The binder covered a largely helical surface of a contact-dependent growth inhibition immunity protein from Pseudomonadota, where acidic side chains lay among small polar and hydrophobic ones. The structures and outcomes described here were predictions from a structural model, plausible but never verified by experiment.

Target sequence: MQNLKEIYISNYKTFDYFVNAYFHQDWREEAKNSEAILELFLTSEDIENIRSLKKDVENIIENEDINQFFTKNVRYFDPKYDFLESGIWQGVSNEAWFKFVDNKLDIFLS

Starting antibody Fv: VH: QVQLQQSGADLVRPGASVKLSCTASGFTFTGSYMHWVKQRPEQGLEWIGRIKLGNGDTKYAPKFQDKATLTADTSSNTAYLQLSSLTSEDTAVYYCGRQNVMRSWGQGTTLTVSS VL: DIVMTQSQKLMSTSVGDRVSITCKASQIISSALAWYQQKPGQSPKPLIYLASTRHTGVPDRFTGSGSGTDFTLTINNVQSDDLADYFCLQFRNFPLTFGAGTKLELK

Numbering ran sequentially along each chain, without an antibody numbering scheme.

In round 1, taking on heavy-chain Y33P/R50P was predicted to bring a large loss of binding against the starting design, the first incumbent. The tyrosine had packed against target S44 and E45 and hydrogen-bonded to E45, while the arginine had formed a salt bridge with target D46. No reliable complex emerged. Prolines could supply neither bond and may also have distorted the backbone.

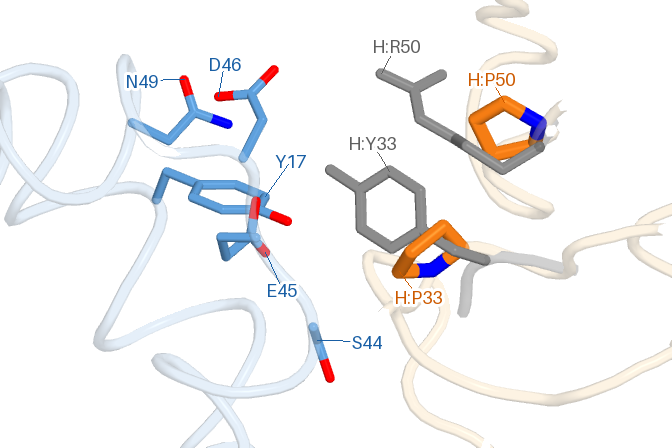
Heavy-chain Y33P/R50P beside target S44, E45 and D46, with old side chains gray, new ones orange and target residues blue. In every panel, a dashed line is a polar contact in that particular model; the text counts only contacts that most of the models share.

Round 2, light-chain S31R/F94L, was expected to render the binder less potent than the incumbent. The arginine merely traded a brush with target F108 for one with I107, and leucine only grazed target D46, where phenylalanine had rested. Heavy-chain R103 also lost its hydrogen bond to target T43, and light-chain F91 its packing against target F108.

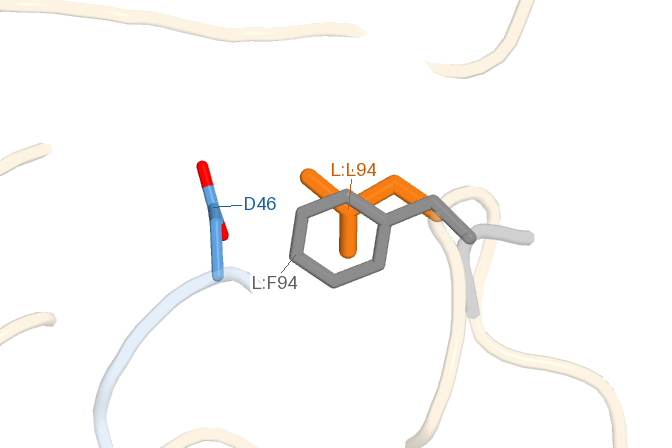
Light-chain F94L beside target D46.

Round 3 flagged heavy-chain G31A/N55D as probably tighter than the incumbent in the model. Neither original residue had made steady contact. Alanine now brushed target A21, while aspartate stayed unengaged, so the contacts explained little of the gain. Both changes were carried forward.

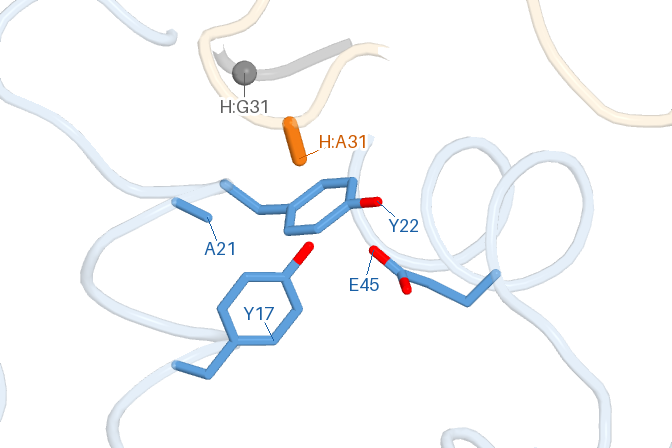
Heavy-chain G31A near target A21 and Y22.

In round 4, prediction placed heavy-chain T28L/F29L below the incumbent. Heavy-chain position 28 still only grazed target E30. Position 29, previously unengaged, now lay against target H24, E30 and L40 and hydrogen-bonded to E30 through its backbone. These added contacts did not explain the decline.

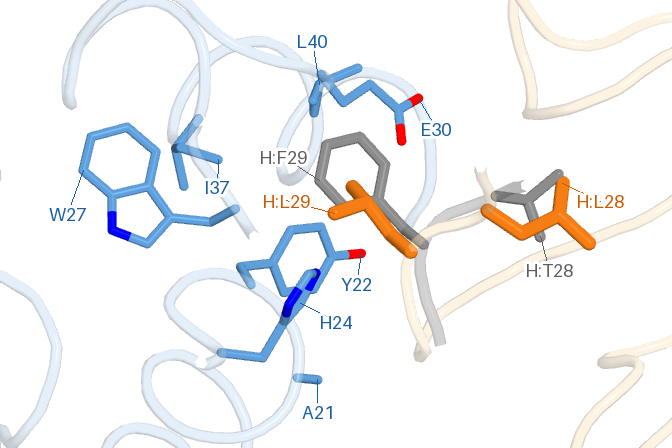
Heavy-chain T28L/F29L near target H24, E30 and L40.

Had the binder adopted heavy-chain Y33V/Q99Y in round 5, the computed result would have been a large loss of binding. The original tyrosine had hydrogen-bonded to target E45 and the glutamine to target S44. The variant could not be placed with confidence, perhaps because valine fell short while the new tyrosine crowded the interface.

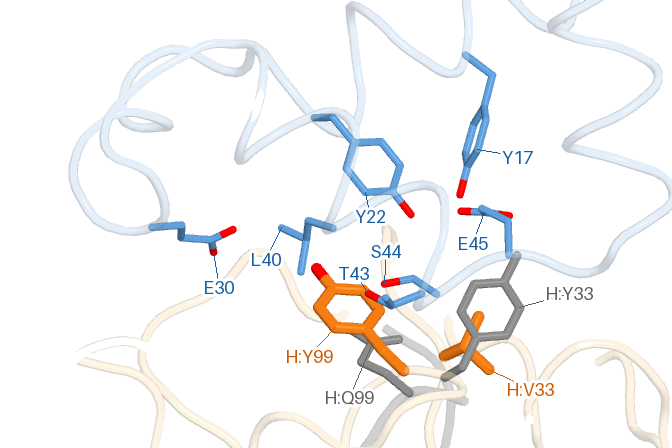
Heavy-chain Y33V/Q99Y around target T43, S44 and E45.

Heavy-chain V101Y/light-chain A32L, in round 6, was modelled as making the binder far less potent. The small original side chains had sat against target T43 and F108, respectively. No dependable pose was found, suggesting that at least one site lacked room for more bulk.

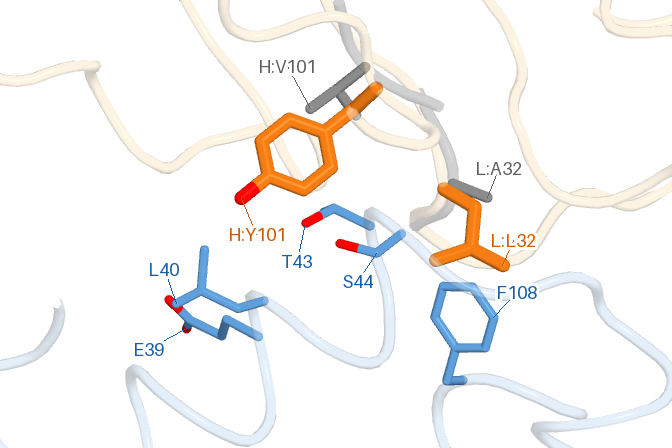
Heavy-chain V101Y/light-chain A32L laid onto the earlier design's pose, near target T43 and F108.

Round 7 flagged heavy-chain F29Y/N100Y, predicted to be far looser than the incumbent. The phenylalanine had made no steady contact, but the asparagine had nestled against target T43 and S44, with hydrogen bonds to the backbone of T43 and E45. The variant's placement was uncertain. Disruption of that close fit in CDR-H3 seemed plausible, though neither change was isolated.

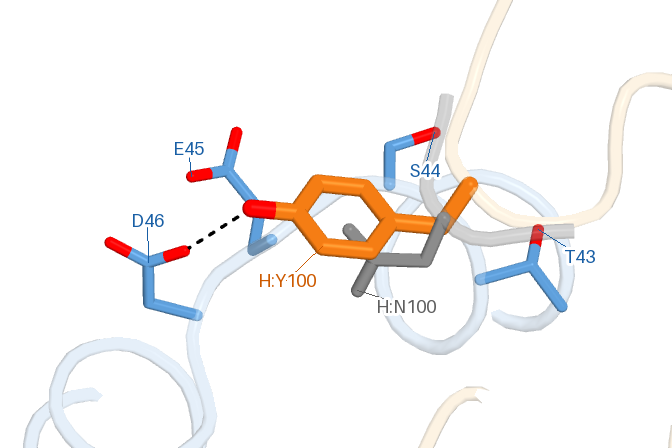
Heavy-chain N100Y beside target T43, S44 and E45.

The round 8 prediction put heavy-chain V101E/light-chain F94W far below the incumbent. Valine had rested on target T43 and phenylalanine on target D46, and no credible complex remained. The new carboxylate may have been unwelcome on an already acidic surface.

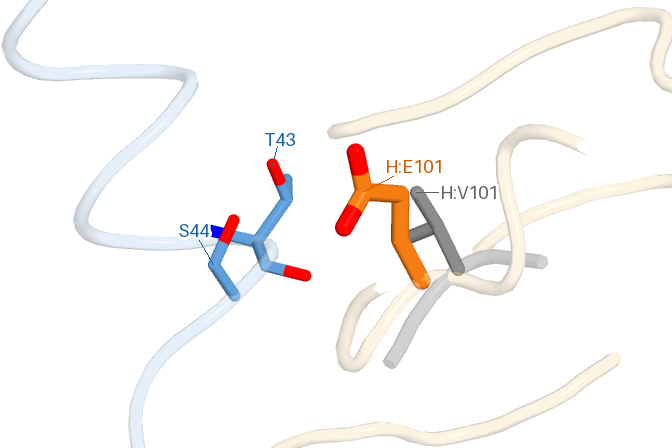
Heavy-chain V101E laid onto the earlier design's pose, beside target T43 and S44.

With light-chain T53K/N93D in round 9, the expected result was improved binding. Where threonine had only skimmed target E39, lysine packed against it and formed a salt bridge. The aspartate, like the asparagine before it, grazed target I47, and light-chain S30 gained a hydrogen bond to the backbone of target F108. Charge pairing offered a plausible explanation, but the changes were tested only together. Both were kept.

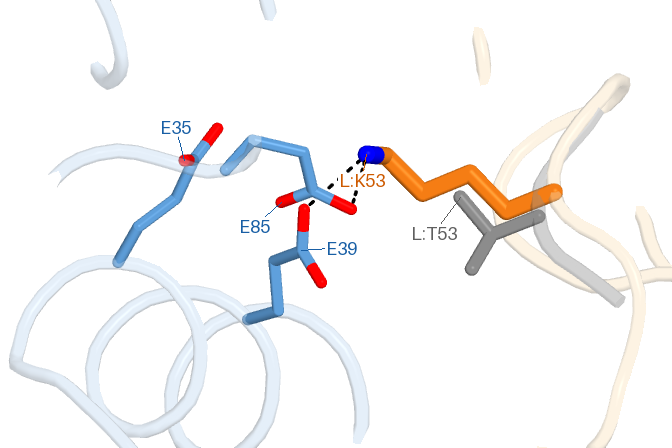
Light-chain T53K near target E35, E39 and E85.

Round 10, heavy-chain R50E/light-chain R92M, was predicted to leave the binder far less potent. The first change replaced the salt-bridge partner of target D46 with a like charge. The second removed an arginine that, although close to the positive target R51, had hydrogen-bonded to the backbone of target F108 and L109. The model settled on no trustworthy arrangement.

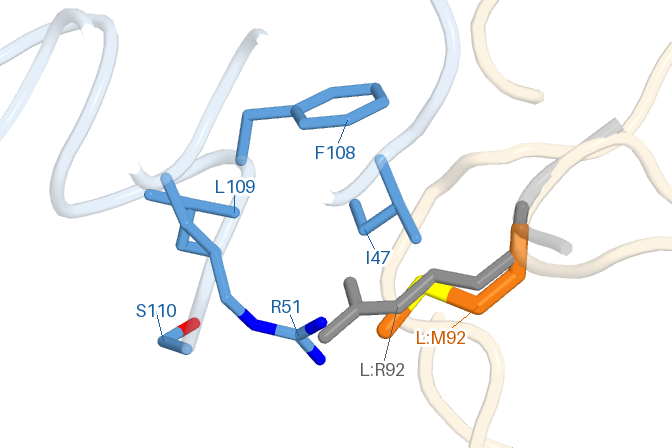
Light-chain R92M laid onto the earlier design's pose, near target R51, F108 and L109.

Round 11 flagged light-chain S31G/F94W as probably looser in the model. Glycine gave up a faint contact with target F108, and light-chain S30 lost its hydrogen bond to that residue's backbone. Tryptophan still lay against target D46, hinting that it had not caused the round 8 collapse by itself.

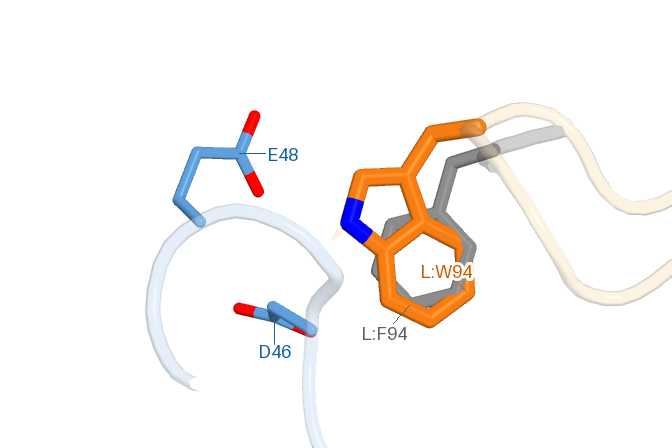
Light-chain F94W beside target D46 and E48.

In round 12, computation ranked heavy-chain N100G with light-chain A32S/R92Y far below the incumbent. The asparagine and arginine had both hydrogen-bonded to target backbone, and the alanine had offered a nonpolar surface to target F108. With no reliable pose, the loss could not be apportioned.

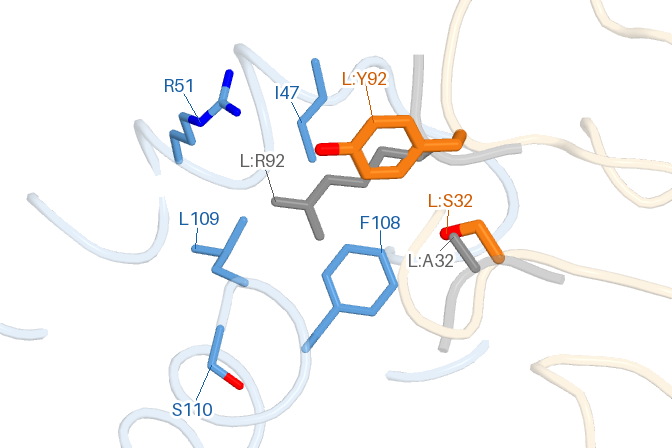
Light-chain A32S/R92Y near target I47, F108 and L109.

Adopting heavy-chain Y33F/light-chain R92F in round 13 would have brought a predicted loss of binding. Heavy-chain F33 still covered target S44 and E45 but lacked the hydroxyl that had bonded to E45. Light-chain F92 leaned on target I47 and gave up the bonds to the backbone of target F108 and L109, while light-chain F91 slipped off target F108. Aromatic packing apparently could not replace the polar contacts.

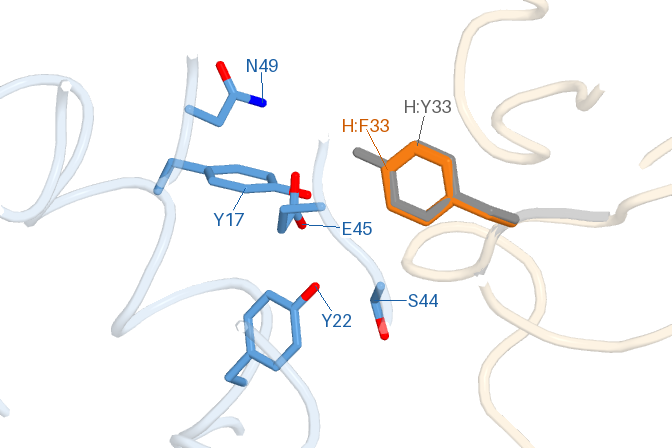
Heavy-chain Y33F beside target S44 and E45.

Heavy-chain F29M/G54S/Q99T, in round 14, was expected to make the binder more potent. Where phenylalanine had by now been brushing target A21 and E30, methionine packed against target E30 and L40 and bonded to E30 through its backbone. Serine, like the glycine it replaced, made no steady contact, and threonine stayed against target S44 without glutamine's hydrogen bond. Leucine had gained similar contacts in round 4 amid a decline, so the methionine's contacts were not a sufficient explanation. All three changes entered the incumbent.

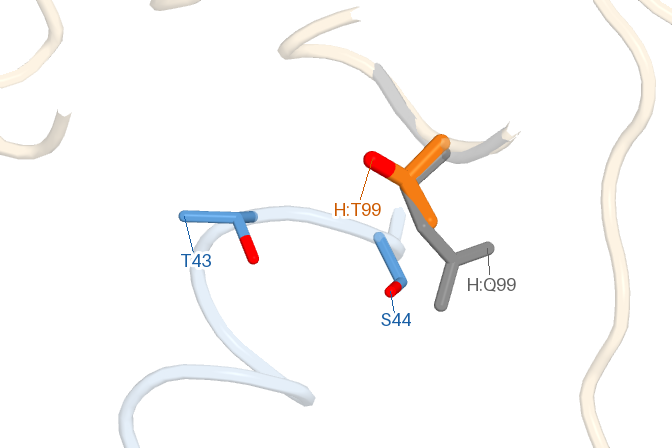
Heavy-chain Q99T beside target T43 and S44.

Round 15 flagged heavy-chain A31P/V101A with light-chain F94V, computed to be looser than the incumbent. Proline extended the old alanine's contact with target Y22 to Y17 and A21, and heavy-chain A101 still met target T43. However, light-chain V94 no longer reached target D46, and heavy-chain K52 stopped packing against target Y17. These losses may have outweighed the gains.

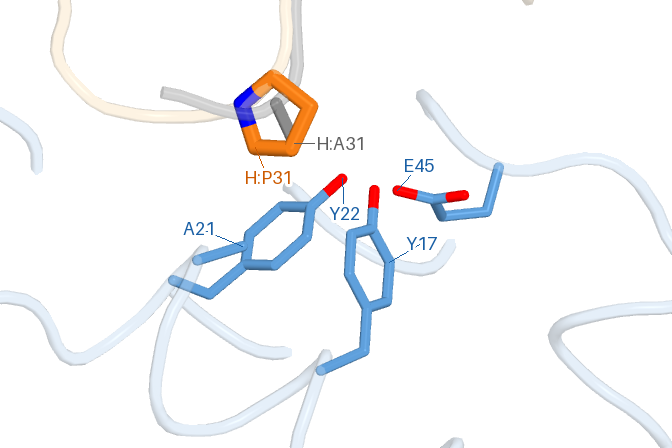
Heavy-chain A31P near target Y17, A21 and Y22.

In round 16, prediction placed heavy-chain A31V with light-chain S30G/F91V below the incumbent. Heavy-chain V31 likewise spread over target Y17, A21 and Y22. Light-chain G30 lost serine's hydrogen bond to the backbone of target S110, and light-chain V91 seemed too short to bridge target T43 and F108 as the ring had. Heavy-chain T99 also came away from target S44.

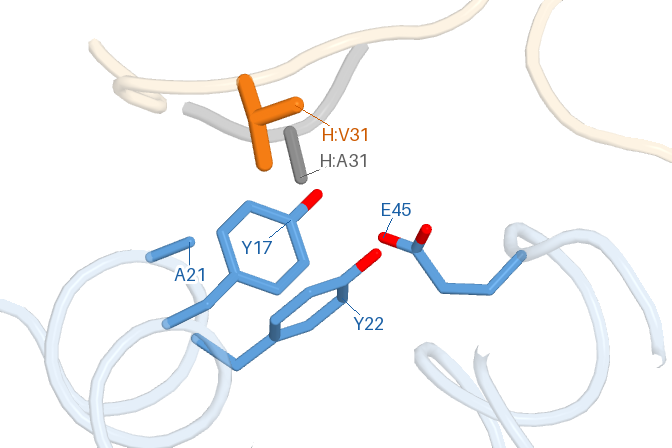
Heavy-chain A31V near target Y17, A21 and Y22.

The best design was that of round 14, carrying heavy-chain F29M/G31A/G54S/N55D/Q99T and light-chain T53K/N93D. It had a confidently modelled interface and was predicted to bind far better than the start.

Final sequence: VH: QVQLQQSGADLVRPGASVKLSCTASGFTMTASYMHWVKQRPEQGLEWIGRIKLSDGDTKYAPKFQDKATLTADTSSNTAYLQLSSLTSEDTAVYYCGRTNVMRSWGQGTTLTVSS VL: DIVMTQSQKLMSTSVGDRVSITCKASQIISSALAWYQQKPGQSPKPLIYLASKRHTGVPDRFTGSGSGTDFTLTINNVQSDDLADYFCLQFRDFPLTFGAGTKLELK

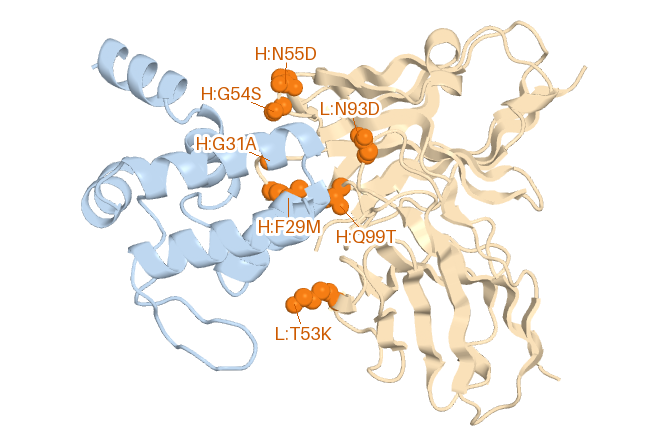
The whole final complex, with the target pale blue, the binder pale orange and side chains that differ from the start as orange spheres.

The predictions favored preserving the contacts around target T43 to D46: a hydroxyl-bearing ring at heavy-chain Y33, a positive charge at heavy-chain R50, a compact hydrogen-bonding residue at heavy-chain N100, a small hydrophobe at heavy-chain V101 and a phenyl ring at light-chain F94. Around target F108 to S110, they favored light-chain A32 and F91 for nonpolar packing, and light-chain S30 and R92 for hydrogen bonds to the target backbone.

Predicted gains came in combinations that included lysine at light-chain 53, facing target E39 and E85, and alanine and methionine at heavy-chain 31 and 29. The predictions disfavored combinations that put proline, extra bulk or negative charge into the central contacts, shrank the light-chain rings or stripped hydrogen-bonding groups from heavy-chain Y33 and light-chain R92. Extra contacts in CDR-H1 were no guarantee of improvement.